# A minibinder against an Hpt domain from Hymenobacter

A glutamate projects from a largely hydrophobic helical surface on the target, an Hpt domain-containing protein from Hymenobacter. This surface was the site for a 94-residue minibinder. All structures and outcomes described here were computed, and though plausible, they remain untested by experiment.

Target sequence: MLARGRVRQNASAPPAPPTTTTIMVFSSPHPAPEVPLYHFDRLGRLGQNPAVVREIKALFVQLVPGQVRELKLAVEAGEWLAAEQGAHSLKSMFGNLGMDEIVAQLRQVEDLARQGTDQRQQQLIVQAIDHTATVVAQCFTQDLQPAH

Starting binder: NKKKKKKKSSSKKEDDEFNFSDVIHFLIQVLQHAADSDGFSSDDVKELFEAILELAKKHGSEEDYEEIIKQLKPLAKKFGGNPEVLAIILSLLQ

This is the structural model for those sequences.
């Protein structure tokens, strides 16, 4: 008979949209919300120059994923001086892109590496950094292509 | 009791907060990358040099400004294959 309840909605109540779950996900995980994962406001006028911005994006794609991988390897090997230096070096790139949450995470890794402790926590933090860096690098790679 | 003395204290403070020196050194790195890629017009190069020097004067000490000048001089040579750009860069550096 009636399709049993699948019929969508006999109810017709106003579907309060969603109140919704989506929001619920509010994200303990720290994804950048609806704002972009990055901005160039700290660069002043240069952040509005398309050629400069394009070069920054190219530089990010060229250097950052590899530097994050080197940091992961240093943390995994317990090479604390290298981990400290790698985390320190990455703060500049992310800071110039306004990614302050990542900068705070890198500072935490730098601190733990300086103490030579909490290797597993460092690994988890760097894994989160790597995820975000990969997303940004993908965005930049798309931005650098002519289109389509 | 090993002590390793490495001026750690001051760097700790700097590490806690992003600062203009990080912006300037980043922009110098962008210039270096641009010199290798040919991605900039002479106007873009001039604008980037001017912005770096403006940031250094606005936010840095005279010592910071002098250090930035020392880093910028070798980059002028990298743009030396373009005389127009080189002239602009040298005029900004005096």
């Amino acid at each position: 008979m009636l399709a049993r309840g699948r019929v969508r909605q006999n109810a017709s109540a106003p579907p309060a949209p969603p109140t919704t779950t989506t929001i619920m996900v509010f994200s303990s995980p720290h994804p950048a919300p609806e704002v972009p994962l990055y901005h160039f406001d700290r660069l002043g006028r240069l952040g509005q120059n398309p050629a400069v911005v394009r070069e920054i994006k190219a530089l990010f794609v060229q250097l950052v994923p590899g530097q994050v991988r080197e940091l992961k390897l240093a943390v995994e090997a317990g090479e604390w001086l290298a981990a400290e230096q790698g985390a320190h070096s990455l703060k500049s790139m992310f800071g110039n892109l306004g990614m302050d949450e990542i900068v705070a995470q890198l500072r935490q890794v730098e601190d733990l590496a300086r103490q030579g402790t909490d290797q597993r926590q460092q690994q988890l933090i760097v894994q989160a950094i790597d995820h975000t860096a990969t997303v940004v690098a993908q965005c930049f790679t798309q931005d650098l292509q002519p289109a389509h | 009791n090993k002590k390793k003395k490495k001026k750690k204290s001051s760097s700790k403070k700097e590490d806690d907060e992003f600062n203009f020196s990080d912006v300037i050194h980043f922009l110098i790195q962008v210039l270096q990358h641009a010199a290798d890629s040919d991605g900039f017009s002479s106007d873009d190069v001039k604008e980037l040099f001017e912005a770096i020097l403006e940031l250094a004067k606005k936010h840095g000490s005279e010592e910071d400004y002098e250090e930035i000048i020392k880093q910028l001089k070798p980059l002028a040579k990298k743009f030396g294959g373009n005389p127009e750009v080189l002239a602009i860069i040298l005029s900004l550096l005096q």

In the starting model, the binder's first helix crossed that glutamate, Glu55, and the target's Ile56, Leu59 and Met93. Its second helix lay against the target's Leu46 and Asn49. Each round introduced substitutions into the working design, the best binder so far, and was judged against it.

## The first helix and its flanking loops

Round 1, F18E/D22L, came out behind in the prediction. The binder's loop residue Phe18 had rested on the target's Arg42, Gly95 and Asn96, whereas glutamate found no stable partner. On the first helix, Leu22 packed against the target's Ser92 and made a backbone hydrogen bond to it, where aspartate had only grazed it. Either substitution could have caused the decline.

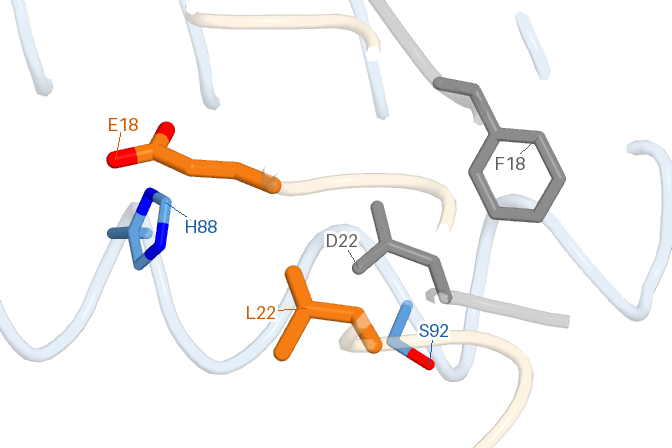
F18E/D22L near the target's His88 and Ser92, with the old binder overlaid on the new pose; old side chains are gray, new ones orange and target residues blue. Each close-up shows one of several predicted models, with close polar atoms joined by dashes; the text follows the consensus of the predictions, so the two can differ.

With S37H/G39S, round 2 came out ahead. The binder's Ser37 had hydrogen-bonded to the target's Glu55, which histidine only brushed, but Ser39 in the following loop formed a bond to Glu55 that glycine had not. A hydroxyl suits a carboxylate, and this position may have presented it better, although neither substitution was tested alone. The pair entered the working design.

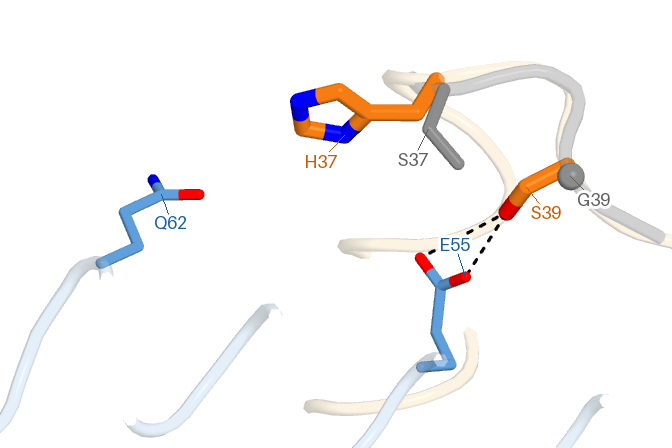
S37H/G39S beside the target's Glu55 and Gln62.

K4A/D15L left the prediction essentially unchanged in round 3. Both positions lay in the binder's N-terminal loop and lacked lasting target contacts in the working design. Leu15 settled against the target's Arg107 without evident benefit, and neither substitution was kept.

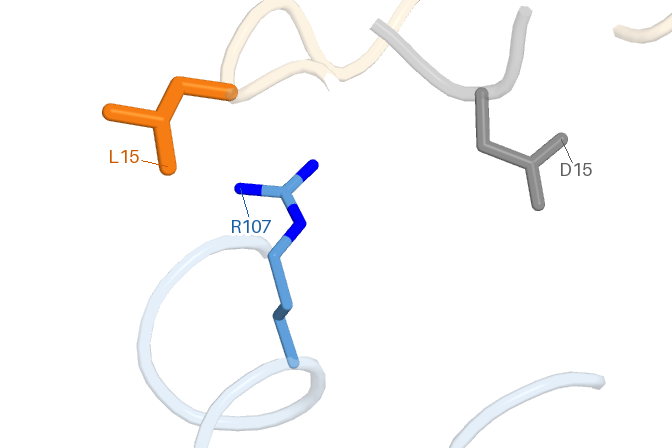
D15L near the target's Arg107, with the old binder overlaid on the new pose.

Round 4 brought K2N/V23N, which came out about level. Binder position 2 stayed clear of the target. On the first helix, Asn23 turned valine's glancing contact into a hydrogen bond with the target's Asn96, a natural pairing of amides, but the working design stood.

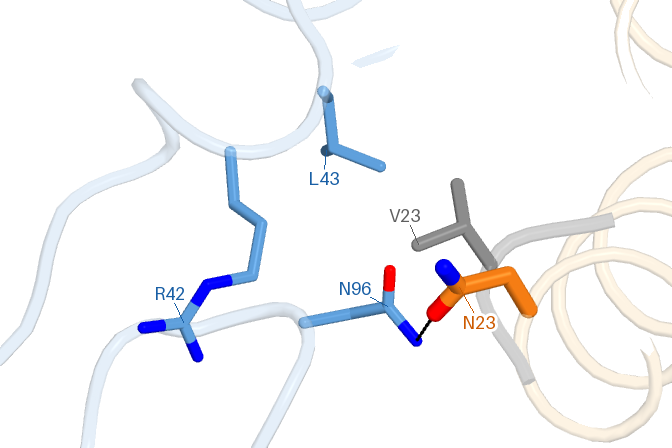
V23N with the target's Arg42, Leu43 and Asn96.

Nor did D15H/E17K shift the prediction in round 5. The binder's His15 only skimmed the target's Arg107, and Lys17 removed a negative charge from near the target's Asp100 without forming a stable contact. Any repulsion in this loop had probably been mild.

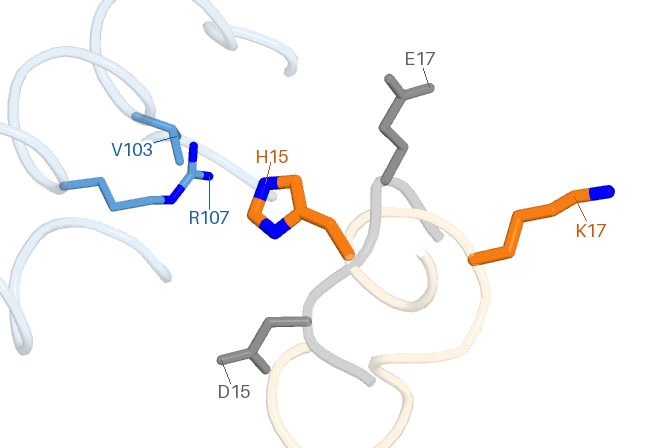
D15H/E17K near the target's Val103 and Arg107, with the old binder overlaid on the new pose.

## The helical faces over Ile56 and Leu46

In round 6, H33S/E54W finished even with the working design. The binder's His33 had hydrogen-bonded to the target's Glu55 and Gln62 while packing on Glu55, Ala58 and Leu59. Serine retained only the Glu55 bond, and the binder's His37 gained one to the same residue, perhaps compensating. On the second helix, Trp54 gave up a salt bridge to the target's Arg45.

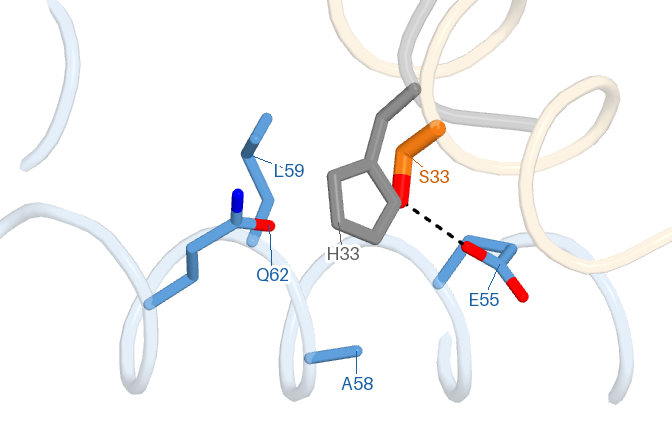
H33S with the target's Glu55, Ala58, Leu59 and Gln62.

F18Y/F26L made no appreciable difference in round 7. The binder's Tyr18 lost phenylalanine's contact with the target's Arg42, suggesting that this contact was dispensable. On the first helix, Leu26 no longer reached the target's Leu43 but still covered Ile56, Met93 and Asn96, while nearby contacts rearranged. A smaller hydrophobic side chain apparently sufficed, though Phe26 was retained.

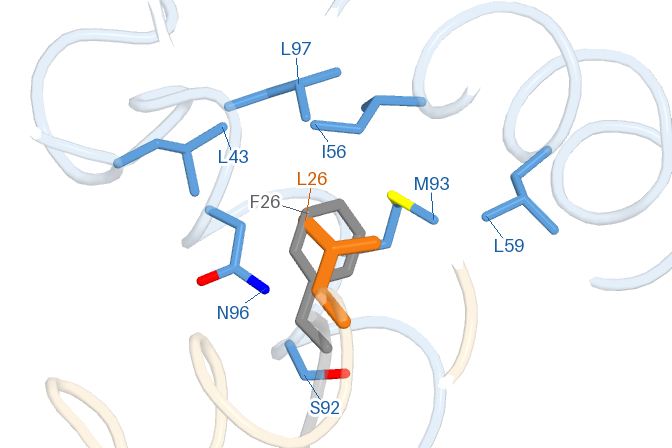
F26L among the target's Leu43, Ile56, Met93 and Asn96.

Round 8, V30T/L48R, fell far behind, and the model could not place the binder reliably. The binder's Val30 had packed on the target's Glu55 and Ile56, and Leu48, on the second helix, on the target's Leu46. Introducing a hydroxyl and a charge at these nonpolar contacts plausibly disrupted the interface, but their shares could not be separated.

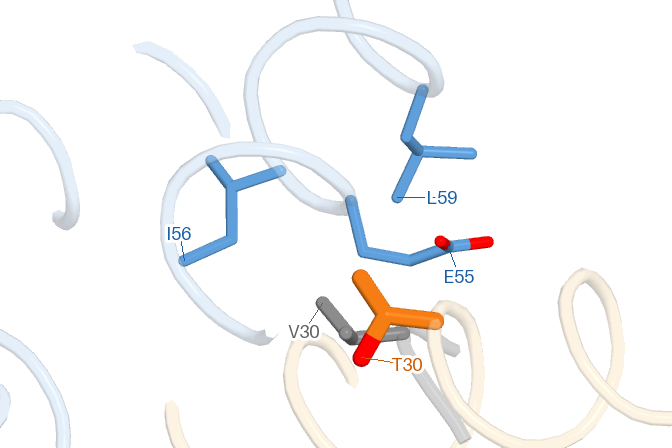
V30T near the target's Glu55, Ile56 and Leu59, with the variant overlaid on the earlier pose.

## Around Glu55 and Asn49

H33Y/E47Q came out well behind in round 9. The binder's Tyr33 packed on the target's Ala58, Leu59 and Gln62 but lost histidine's hydrogen bonds, and binder Val30 and Ala34 lost contact with Glu55. On the second helix, Gln47 kept the bond to the target's Asn49 but gave up the Arg45 salt bridge and Leu46 packing. Since serine had been tolerated at position 33, tyrosine's bulk may have pushed the helix away from Glu55.

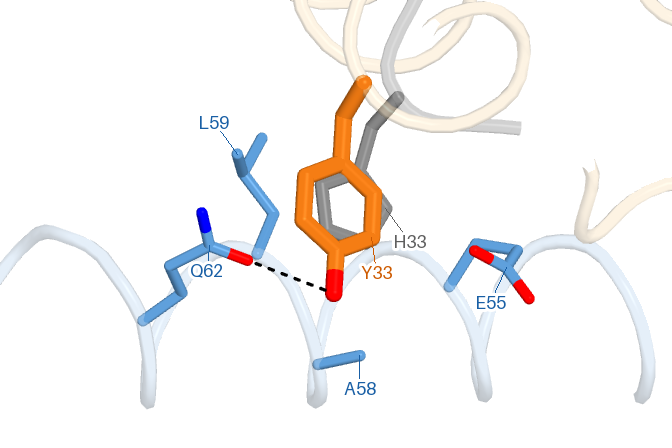
H33Y with the target's Glu55, Ala58, Leu59 and Gln62.

The prediction also dropped sharply in round 10, with S39E/E47M. The binder's Glu39 replaced serine's hydrogen bond to the target's Glu55 with a like charge nearby. Met47 packed on the target's Leu46 and Asn49, but lost the Asn49 hydrogen bond and the Arg45 salt bridge. Losing polar partners in both places was a plausible cause.

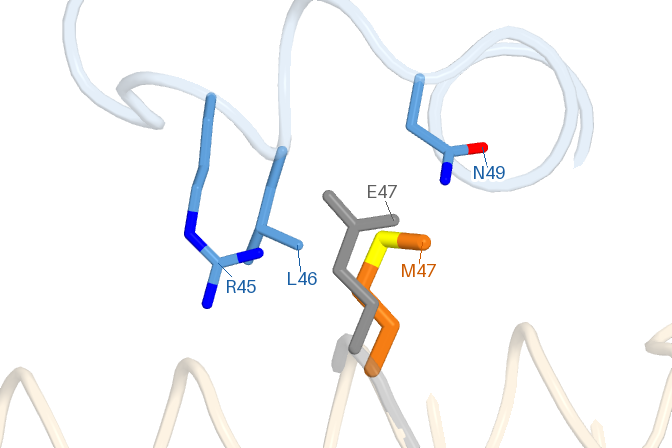
E47M with the target's Arg45, Leu46 and Asn49.

Round 11 introduced K8F/D44G and came out behind. Binder position 8 had no stable target contact before or after. On the second helix, Gly44 lost aspartate's hydrogen bond to the target's Asn49, and the binder's Glu47 slipped off Leu46, although Leu48 gained contact with the target's Val52. The lost bond, and glycine's tendency to loosen helices, made D44G the likelier cause.

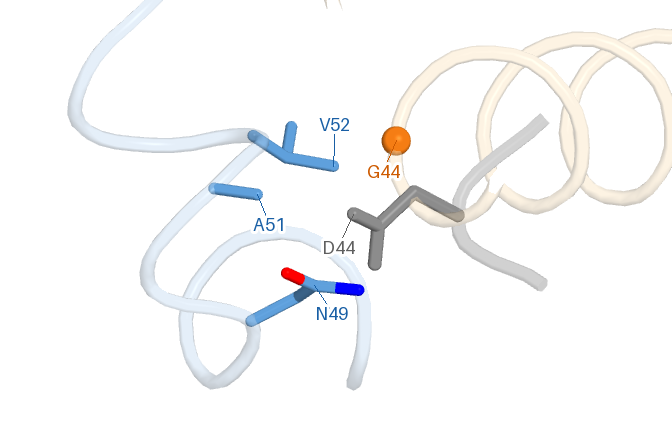
D44G with the target's Asn49, Ala51 and Val52.

For H37N/E54K, round 12 was roughly a tie. The binder's Asn37 gained a hydrogen bond to the target's Glu55, while Lys54 lost the salt bridge to the target's Arg45. The effects may have cancelled, or both may have been small. Neither substitution was adopted.

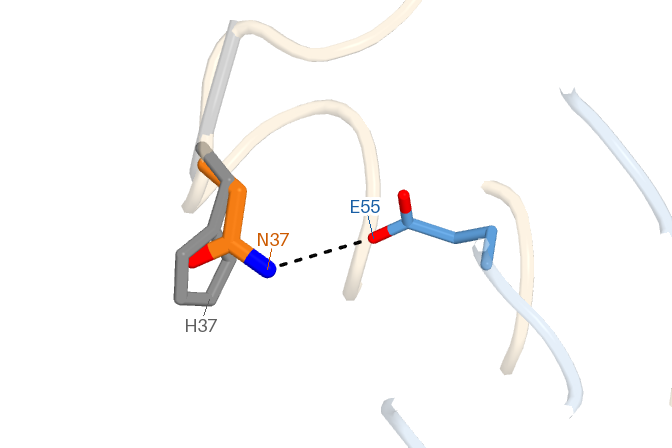
H37N beside the target's Glu55, with the old binder overlaid on the new pose.

In round 13, K4S/V23T/F40L/E47Q came out ahead in the prediction. The binder's Ser4 made no lasting contact, Thr23 gained a hydrogen bond to the target's Asn96, and neighbouring Asp22 came to rest on the target's Ser92. Leu40, in the connecting loop, kept phenylalanine's packing on the target's Ala51 and Glu55 but not Val52. Gln47 again retained only the Asn49 bond.

No single substitution could be credited, especially as a bond to Asn96 had brought no gain in round 4. E47Q was evidently tolerable here, which pointed toward H33Y as the liability in round 9. All four were carried into the working design.

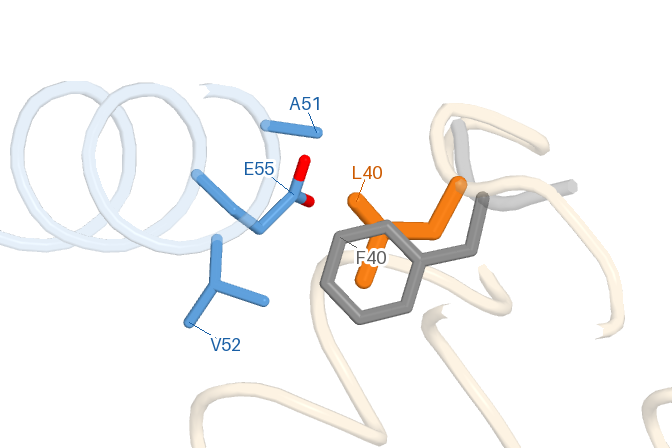
F40L with the target's Ala51, Val52 and Glu55.

## The second helix and the hydrophobic patches

I52A/H59F, in round 14, neither gained nor lost ground. Both positions lay on the binder's second helix, without stable target contacts before or after, which probably explained the indifference. The working design was unchanged.

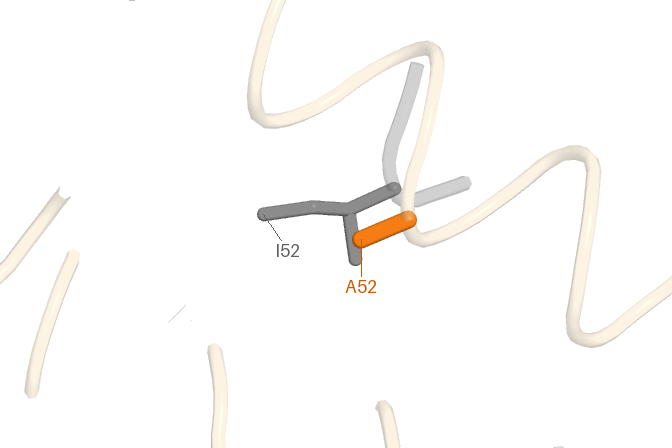
I52A, with no target residue close enough to be drawn.

Round 15 combined F26Y/Q29D/A34V/A51M and came out far behind. The binder's Tyr26 hydrogen-bonded to the backbone of the target's Ile56 and exchanged Leu43 packing for Leu59, while Asp29, like glutamine, only grazed the target. Val34 lost alanine's backbone bond to the target's Glu55, and binder Met51 extended from the target's Leu46 to Gly44. The binder's Val30 and His33 also lost packing. Larger side chains may have crowded a close fit, but none could be singled out.

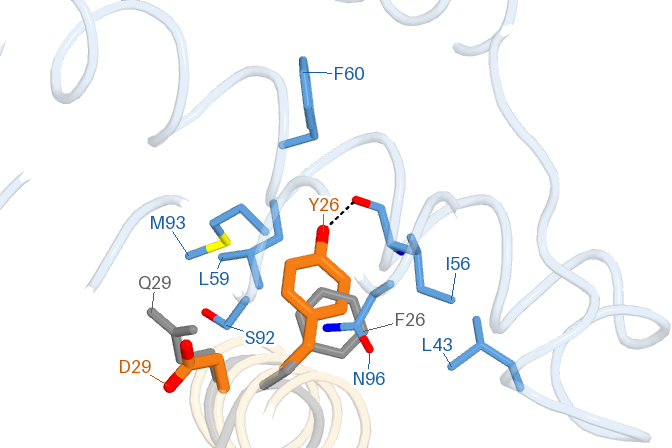
F26Y/Q29D with the target's Leu43, Ile56, Leu59, Met93 and Asn96.

With E14Q/L48D, round 16 fell far behind and yielded no dependable model of the complex. The binder's loop residue Glu14 had lacked a stable contact, whereas Leu48 had packed on the target's Leu46. Both charged replacements of Leu48 thus accompanied the same collapse, suggesting that this position needed a nonpolar side chain.

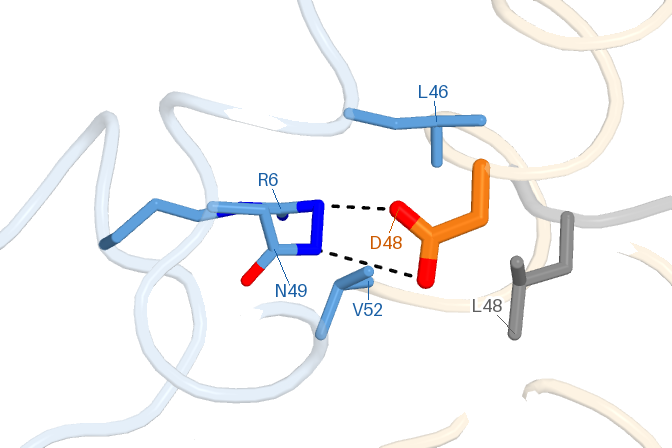
L48D with the target's Leu46, Asn49 and Val52.

## What the site favors

The best design was that of round 13, carrying K4S/V23T/S37H/G39S/F40L/E47Q. It came out far ahead of the starting binder in the prediction, with a confidently modelled interface.

Final binder: NKKSKKKKSSSKKEDDEFNFSDTIHFLIQVLQHAADHDSLSSDDVKQLFEAILELAKKHGSEEDYEEIIKQLKPLAKKFGGNPEVLAIILSLLQ

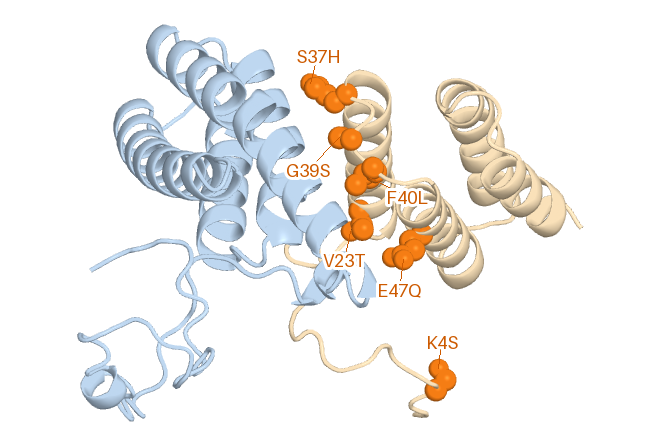
The final complex, with the target pale blue, the binder pale orange and side chains that differ from the start as orange spheres.

The predictions favored hydrophobic cover on two target patches. Over Leu43, Ile56 and Met93, the binder supplied Phe26 and Val30, with leucine acceptable at 26. Against the target's Leu46 it placed Leu27, Leu48 and Ala51.

Around these patches, the predictions favored hydrogen bonding. The target's Glu55 paired with the binder's His33, Ser39 and the backbone of Ala34, with Leu40 packed alongside. The target's Asn49 paired with Asp44 and Gln47, and its Asn96 with Thr23. Salt bridges to the target's Arg45 appeared optional, and contacts with Arg107 brought no gain.

Although these lessons came from combined substitutions, the predictions argued most clearly against a charge at binder position 48. They also counselled against tyrosine at 33, an acid at 39, glycine at 44, losing the hydrogen bond from 47, and enlarging positions 26, 34 and 51 together.